# Designing a minibinder against a Rothia VRR-NUC domain protein

The target is a VRR-NUC domain-containing protein from Rothia: MNRTPLEKDVEKYLSKQCIKRRWLSYKFLSSETGVPDRIVILPGGEVWFLEIKRARGGRVSARQKHVINKLTTIGANVAVLYGHEGVTQWLAERDRS

The starting design is an 80-residue helical minibinder: SLEAAAERLKNLSERLIKQIEAATGARQRRIFNRIQRLLKKLRRIKRRAIIAGDENLTDEIQEWINDARDLQIDVIEANQ

Predicted starting complex, target first:
């Protein structure tokens, strides 16, 4: 059986990378549908709302797109990260300061 | 085998999701109904994976179910 890493596998990878960096990572639960379900807090208090998707077949719903757009418009840091590669690229961007 | 049956349903799911995203009207409704029948098959094969103790396959099938339902909801909301 061919196995694409699951969304939960990608979330676990992100969490481990955050631990290495001493960043906080929390599962974020909201009563409103579509809100990103992961937050990461960097040293200095910078907050990111992250939607994690598996690399192949991962889909962002219309409700998720709507909330992500609202967050972007109000000036929040928000991203959709696909697979281990998406997380790695995002981490590299944050590591460059 | 269980793995082969699951792979076939995964491929069908991916195909139907792609098709419905490109469809409108009667074609969209027909594909929507095919996805509904697919969801029944996915739930049955998930039960087989649980009985077999295959946690990875169980989790994988659950993600396919979630994707298909999210898409159906998007279609419903787009047509109200």
């Amino acid at each position: 059986m061919n196995r694409t890493p699951l969304e939960k596998d990608v979330e676990k990878y992100l969490s481990k990378q955050c631990i290495k960096r001493r960043w906080l990572s929390y599962k974020f639960l909201s009563s409103e549908t579509g809100v990103p379900d992961r937050i990461v807090i960097l040293p200095g208090g910078e907050v990111w709302f992250l939607e994690i998707k598996r690399a192949r077949g991962g889909r962002v719903s219309a409700r998720q797109k709507h909330v992500i757009n609202k967050l972007t418009t109000i000036g929040a840091n928000v991203a959709v990260l696909y697979g281990h590669e998406g997380v790695t690229q995002w981490l590299a961007e944050r590591d460059r300061s | 085998s269980l793995e082969a049956a699951a792979e076939r349903l995964k491929n069908l799911s991916e195909r139907l999701i792609k098709q419905i995203e490109a469809a409108t009207g009667a074609r969209q409704r027909r594909i929507f109904n095919r996805i509904q029948r697919l969801l029944k098959k996915l739930r049955r094969i998930k039960r087989r994976a649980i009985i077999a103790g295959d946690e990875n396959l169980t989790d994988e099938i659950q993600e396919w179910i979630n994707d298909a339902r999210d898409l159906q909801i998007d279609v419903i909301e787009a047509n109200q």

The target site is rich in positive charge. Its loops supply Arg3, Leu6, Arg54, Arg56, Gly57, Arg59 and Ser61, and its helices supply Glu7, Lys8, Ala62 and Arg63. The binder approaches with helices 1 and 3, and its Glu21, Asp59, Glu63, Asp67 and Asp74 begin in salt bridges. All structures and outcomes here are model predictions, not experimental results.

Each variant is built on, and compared with, the working design, the best so far.

## 1. K10I+I51R+N56D

Swap in K10I+I51R+N56D and the binder ends up much stronger, by prediction. On helix 1, Lys10 sits near the like charge of target Arg56, while neutral Ile10 only grazes it. On helix 3, Asn56 brushes target Leu6, whereas Asp56 forms a salt bridge with target Lys8. Position 51, on helix 2, has no lasting contact either way. Binder Asn11 and Trp64 also gain contacts, a hydrogen bond to Arg56 and packing on Arg54 and Arg56, respectively.

Better charge matching is a plausible cause, though no mutation is isolated. All three enter the working design.

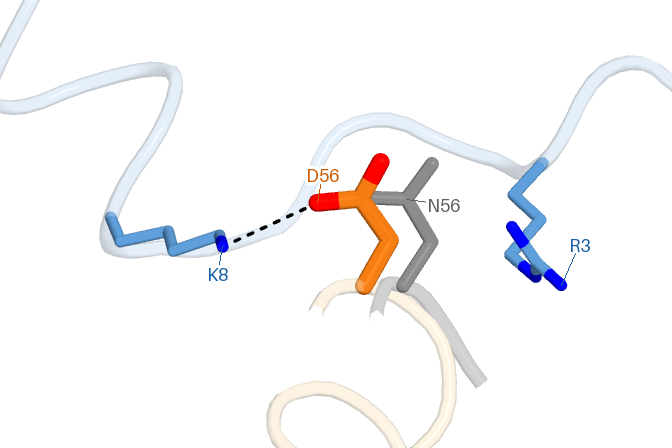
N56D beside target Arg3 and Lys8, with the old side chain gray, the new one orange and target residues blue. Each close-up shows one of several predicted models, with close polar atoms joined by dashes; the description keeps to bonds found in a majority of the models.

## 2. I10V+E63K+E77D

I10V+E63K+E77D is predicted to give a far looser binder, with no reliable placement on the target. In the working design, binder Glu63 packs on target Leu6 and Glu7, hydrogen-bonds to the backbone of Glu7 and Lys8, and pairs with Arg54. Lysine cannot accept those hydrogen bonds and would repel Arg54, making it the likeliest culprit. The other mutations shorten Ile10 and Glu77, the partner of target Arg63.

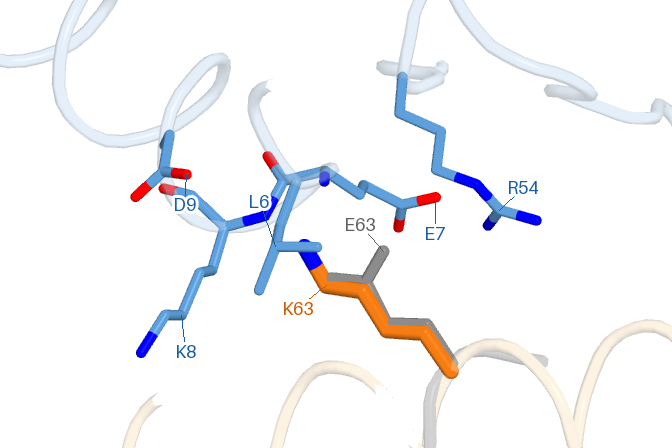
E63K laid onto the earlier design's pose, near target Leu6, Glu7, Lys8 and Arg54.

## 3. D56F+E60K

The D56F+E60K variant probably binds much worse, and its pose is uncertain. Binder Asp56 normally pairs with target Lys8, while Glu60 pairs with Arg3 and packs on Leu6. Phenylalanine removes one negative charge and lysine reverses the other, which likely spoils the match along helix 3.

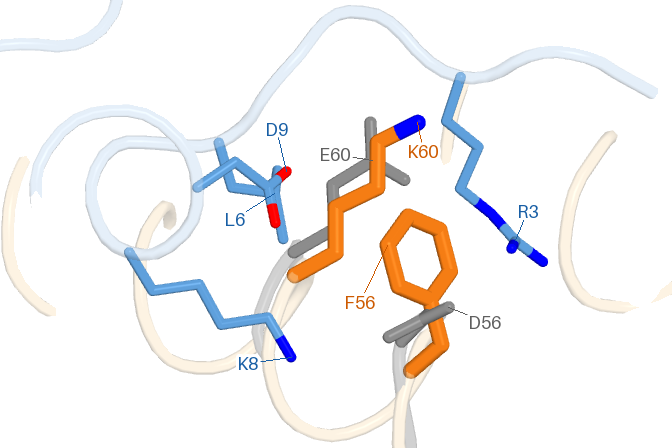
D56F+E60K laid onto the earlier design's pose, near target Arg3, Leu6 and Lys8.

## 4. E21Y+L57E+W64Q

After E21Y+L57E+W64Q, predicted affinity is far lower, and no convincing complex emerges. Tyrosine cannot reproduce the salt bridge from binder Glu21 to target Arg59. Glutamine lacks the broad ring that Trp64 lays against target Arg54 and Arg56. Either loss could outweigh any benefit of an acid at position 57, where leucine skims target Arg3.

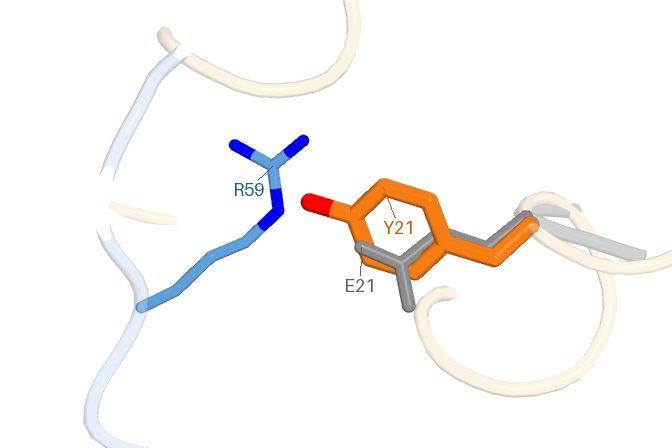
E21Y laid onto the earlier design's pose, beside target Arg59.

## 5. E3L+E21D

With E3L+E21D introduced, computed affinity falls sharply, leaving no trustworthy pose. Binder Glu3 has only marginal contact with target Arg3. Asp21 keeps the charge of Glu21 but is one methylene shorter, so it may fail to reach target Arg59. The lost charge at position 3 could also contribute.

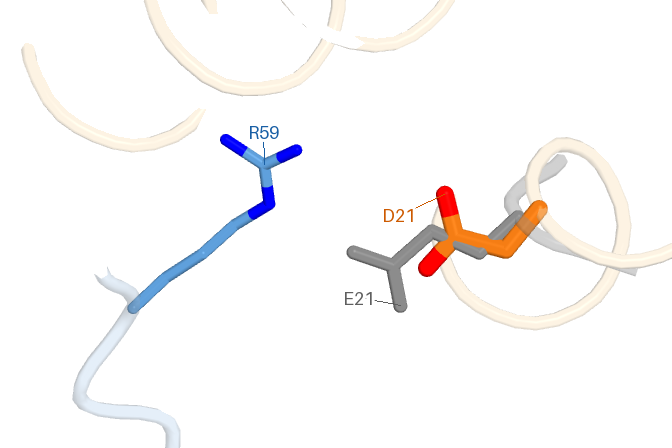
E21D laid onto the earlier design's pose, beside target Arg59.

## 6. N11Q+E14K+E60Y

Swap in N11Q+E14K+E60Y and the modelled binder ends up much weaker. Binder Asn11 hydrogen-bonds to target Arg56 and Glu14 forms a salt bridge with it, but neither replacement holds a contact. Tyr60 packs on target Arg3, without the salt bridge or Leu6 contact of Glu60. Binder Trp64 also leaves Arg54 and Arg56, and Glu63 sits near the like charge of target Glu7. The disturbance thus appears to spread beyond the mutated positions.

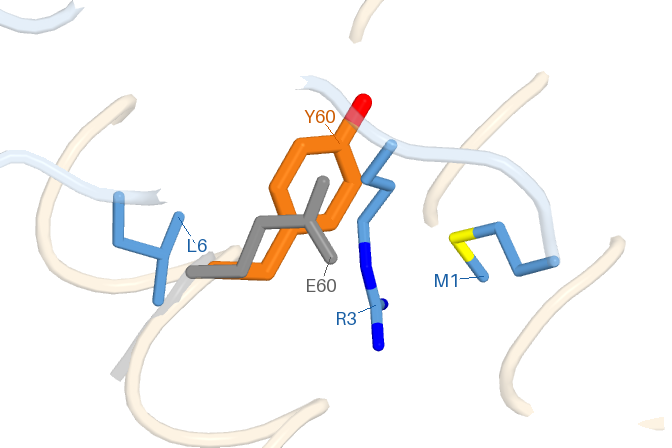
E60Y beside target Met1, Arg3 and Leu6.

## 7. L57D+D59M

L57D+D59M yields a far looser binder in the prediction. Binder Asp57 gains a salt bridge with target Arg3, which leucine only skims. Met59 still packs on target Lys8 but loses the salt bridge of Asp59. This suggests that salt bridges are not interchangeable, although losing the leucine may carry its own cost.

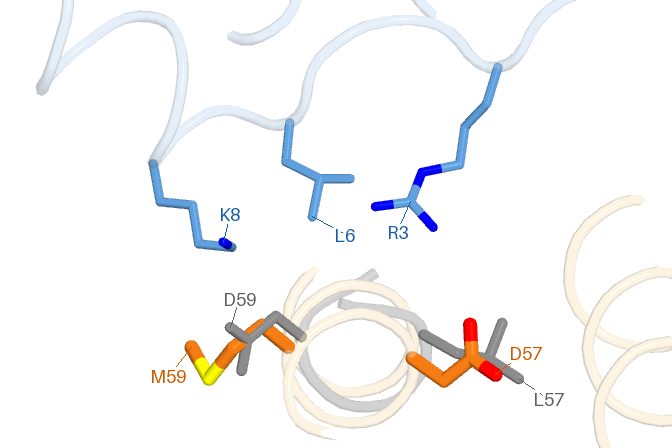
L57D+D59M beside target Arg3, Leu6 and Lys8.

## 8. E14P+L71I+E77K

The E14P+L71I+E77K variant is expected to bind much worse, and cannot be placed with confidence. Proline removes the acid facing target Arg56 and may kink helix 1. Lys77 puts a positive charge where glutamate pairs with target Arg63. Beside these changes, the effect of reshaping binder Leu71, which rests on target Arg59, cannot be read.

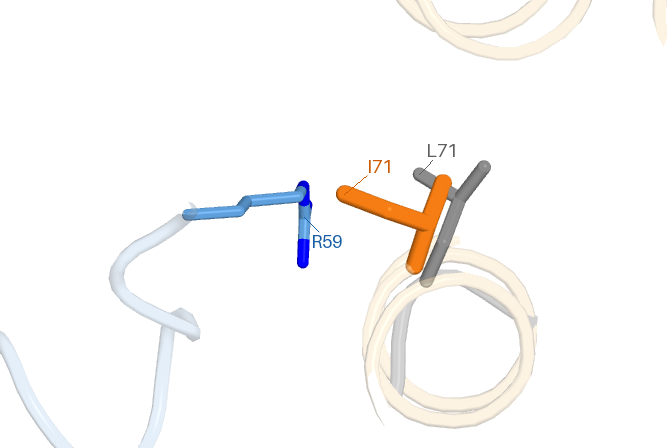
L71I laid onto the earlier design's pose, beside target Arg59.

## 9. W64Y+D74M

After W64Y+D74M, computed affinity is far lower and the binding mode is unclear. Binder Asp74 pairs with target Arg59, packs on Ser61 and Ala62, and accepts a hydrogen bond from the Ala62 backbone. Methionine is poorly equipped for those polar roles. Tyr64 remains aromatic but offers target Arg54 and Arg56 a smaller surface than tryptophan.

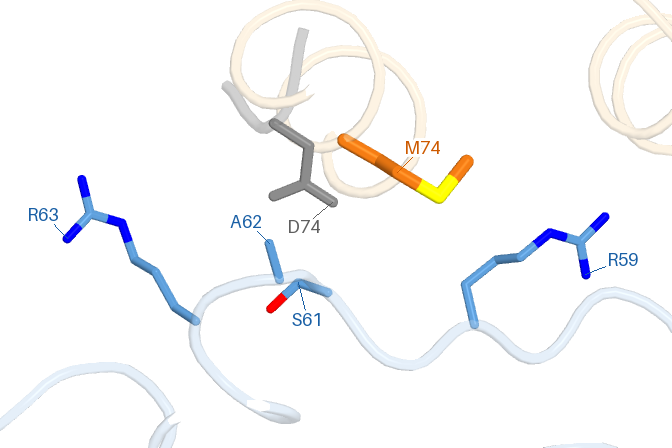
D74M near target Arg59, Ser61, Ala62 and Arg63.

## 10. E14I+D74N

With E14I+D74N introduced, predicted affinity drops steeply, and no dependable pose remains. Asparagine nearly matches the shape of binder Asp74 but has no charge for target Arg59. Ile14 likewise cannot pair with target Arg56. Charge seems important at one or both positions.

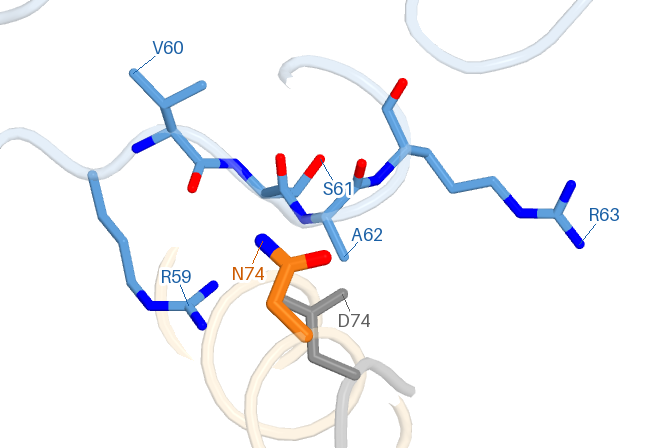
D74N laid onto the earlier design's pose, near target Arg59, Ser61, Ala62 and Arg63.

## 11. I10R+E14D+D67A

Swap in I10R+E14D+D67A and the binder is predicted to be much weaker. Binder Arg10 packs on target Arg56, bringing like charges together again. The shorter Asp14 loses the Arg56 salt bridge and merely brushes target Gly57, while Ala67 gives up the bridge to target Arg54. Binder Trp64 gains packing on Gly57, apparently too little to offset the poorer electrostatics.

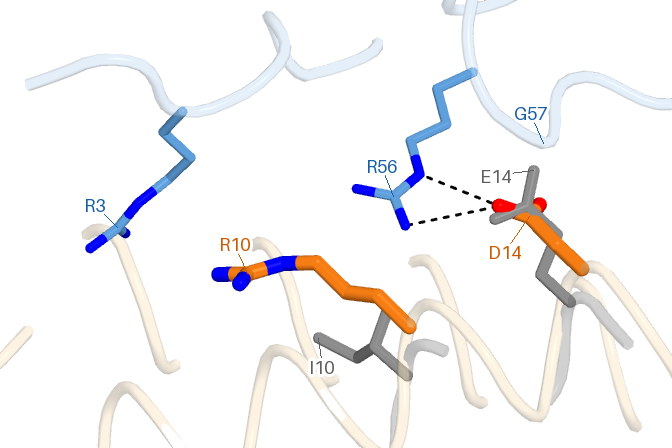
I10R+E14D near target Arg3, Arg56 and Gly57.

## 12. E63P+D74F

E63P+D74F gives a far looser predicted binder with no settled orientation. Both mutations remove acids that combine a salt bridge, to target Arg54 or Arg59, with hydrogen bonding to the target backbone. Proline may also distort helix 3, and phenylalanine is bulky for the spot beside target Ser61 and Ala62.

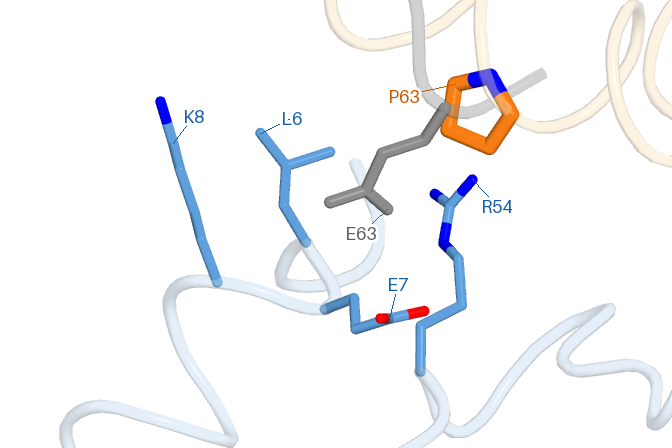
E63P near target Leu6, Glu7, Lys8 and Arg54.

## 13. N11Q+L57F+E77R

The N11Q+L57F+E77R variant probably binds much worse, and its placement is doubtful. Arg77 would repel target Arg63, the partner of binder Glu77. The longer Gln11 may miss the hydrogen bond to target Arg56, as in variant 6, and Phe57 adds bulk near target Arg3. Their shares of the loss cannot be separated.

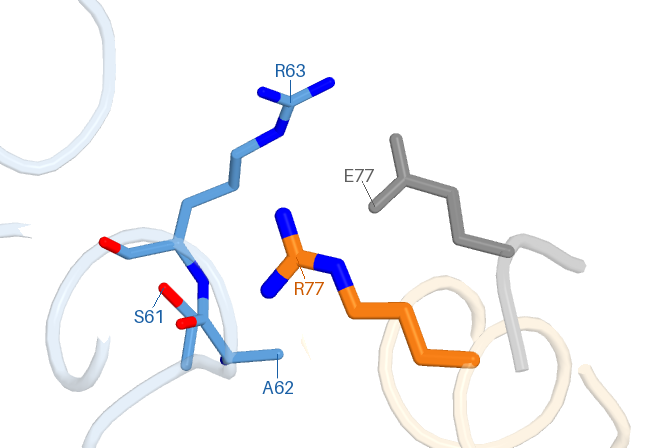
E77R laid onto the earlier design's pose, near target Ser61, Ala62 and Arg63.

## 14. E14M+E60W

After E14M+E60W, modelled affinity is lower. Binder Met14 still packs on target Arg56, and Trp60 on target Arg3 and Leu6, but both salt bridges disappear. Binder Glu3 now pairs with Arg3, and Trp64 reaches target Gly57. These contacts and the preserved packing may explain why the decline is milder than with other replacements at these positions.

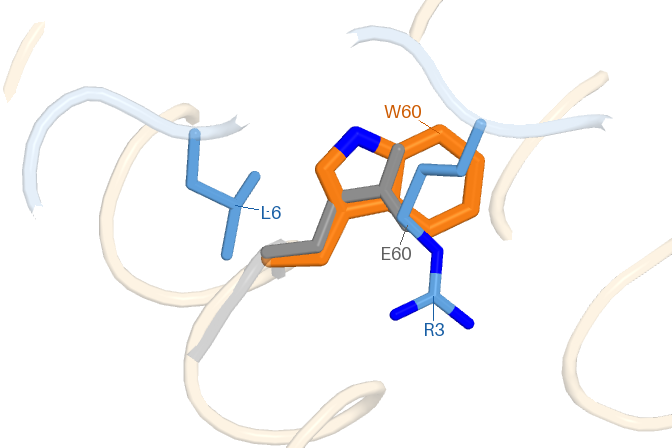
E60W beside target Arg3 and Leu6.

## 15. E14Q+E60H+D70K

With E14Q+E60H+D70K introduced, expected affinity falls a long way, and the complex is poorly defined. Gln14 and a mostly neutral His60 are polar, but lack the negative charge that suits target Arg56 and Arg3. Binder Asp70 only grazes target Arg59 and Ser61, yet lysine there adds positive charge facing an already positive surface.

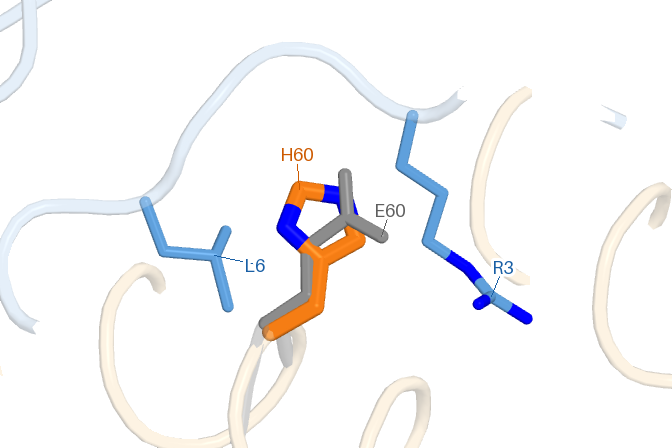
E14Q+E60H+D70K, showing E60H laid onto the earlier design's pose beside target Arg3 and Leu6.

## 16. S13A+L71A

Swap in S13A+L71A and the binder ends up stronger, according to the prediction. Position 13, on helix 1, has no lasting target contact before or after. On helix 3, Leu71 packs on target Arg59, whereas Ala71 hardly reaches it. The contacts do not explain the gain. Alanine may stabilize the helices or leave Arg59 more room, but neither idea is tested alone. Both mutations join the working design.

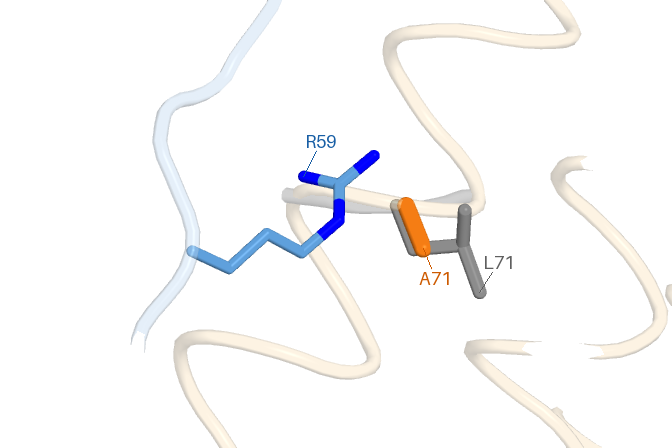
L71A beside target Arg59.

## 17. L57D+E77N

L57D+E77N is predicted to bind more loosely than the new working design. There, binder Leu57 packs on target Arg3 and Glu77 lightly touches target Arg63. Neither replacement keeps a contact. The Asp57 salt bridge of variant 7 does not recur, so an acid near an arginine is no guarantee of pairing.

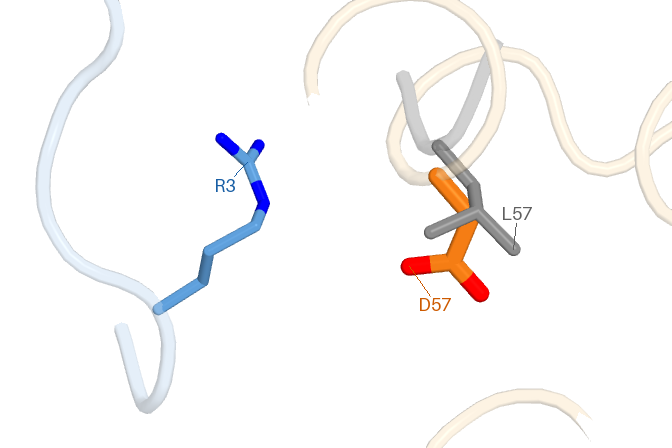
L57D beside target Arg3.

## 18. E63Y+W64Y

The E63Y+W64Y variant is expected to bind far worse, and no credible pose is found. Tyr63 removes the carboxylate that links target Arg54 with the backbone of Glu7 and Lys8, while Tyr64 shrinks the ring against Arg54 and Arg56. Every variant that alters either binder position fares very poorly, suggesting that this part of helix 3 is central.

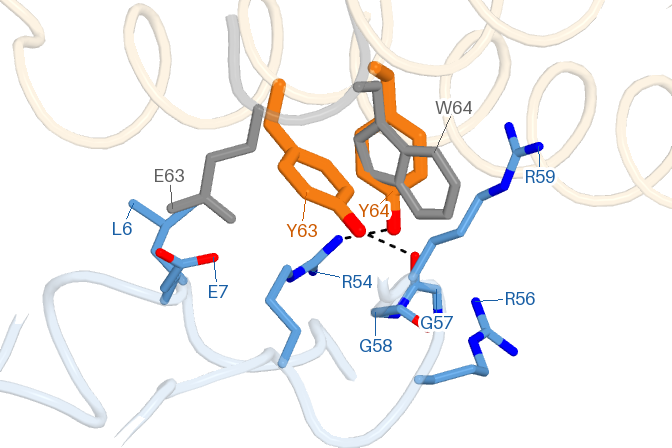
E63Y+W64Y near target Leu6, Glu7, Arg54, Arg56 and Arg59.

## 19. E14R+E77D

After E14R+E77D, predicted affinity is lower. Binder Arg14 replaces the salt bridge to target Arg56 with a like-charge encounter. Asp77 forms a salt bridge with target Arg63, and binder Asp56 and Trp64 gain packing on target Arg3 and Gly57, respectively. The charge reversal likely outweighs these additions.

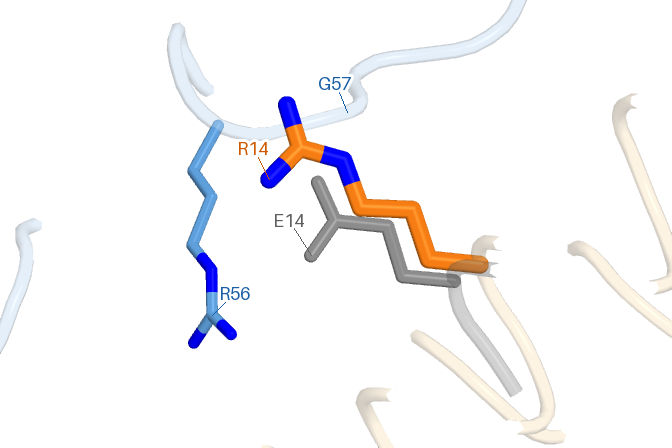
E14R beside target Arg56 and Gly57.

## What this target wants from a binder

The best design is variant 16, carrying K10I+S13A+I51R+N56D+L71A: SLEAAAERLINLAERLIKQIEAATGARQRRIFNRIQRLLKKLRRIKRRAIRAGDEDLTDEIQEWINDARDAQIDVIEANQ

It is predicted to bind far better than the starting design, with a confidently modelled interface.

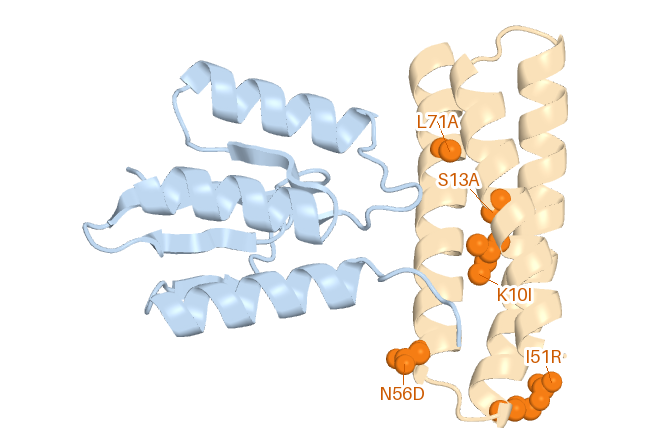
The final complex, with the target pale blue, the binder pale orange and side chains that differ from the start as orange spheres.

The predictions favor an acidic binder face matched to the target's arginines and lysine. On helix 3, binder Asp56 and Asp59 meet target Lys8, Glu60 meets Arg3, Glu63 and Asp67 meet Arg54, and Asp74 meets Arg59. Glu63 and Asp74 also hydrogen-bond to the target backbone and look especially hard to replace. Binder Trp64 supplies a broad ring against Arg54 and Arg56, and Leu57 packs on Arg3.

On helix 1, binder Glu7, Asn11 and Glu14 surround target Arg56, and Glu21 reaches Arg59. The favored design has a neutral side chain at position 10 and a small one at 71.

The predictions argue against positive charges facing the site, prolines within the helices, neutral substitutes for paired acids, and shortening Glu14 or Glu21. Because the mutations are tested in groups, the overall preference for well-placed negative charge is better supported than any single-position rule.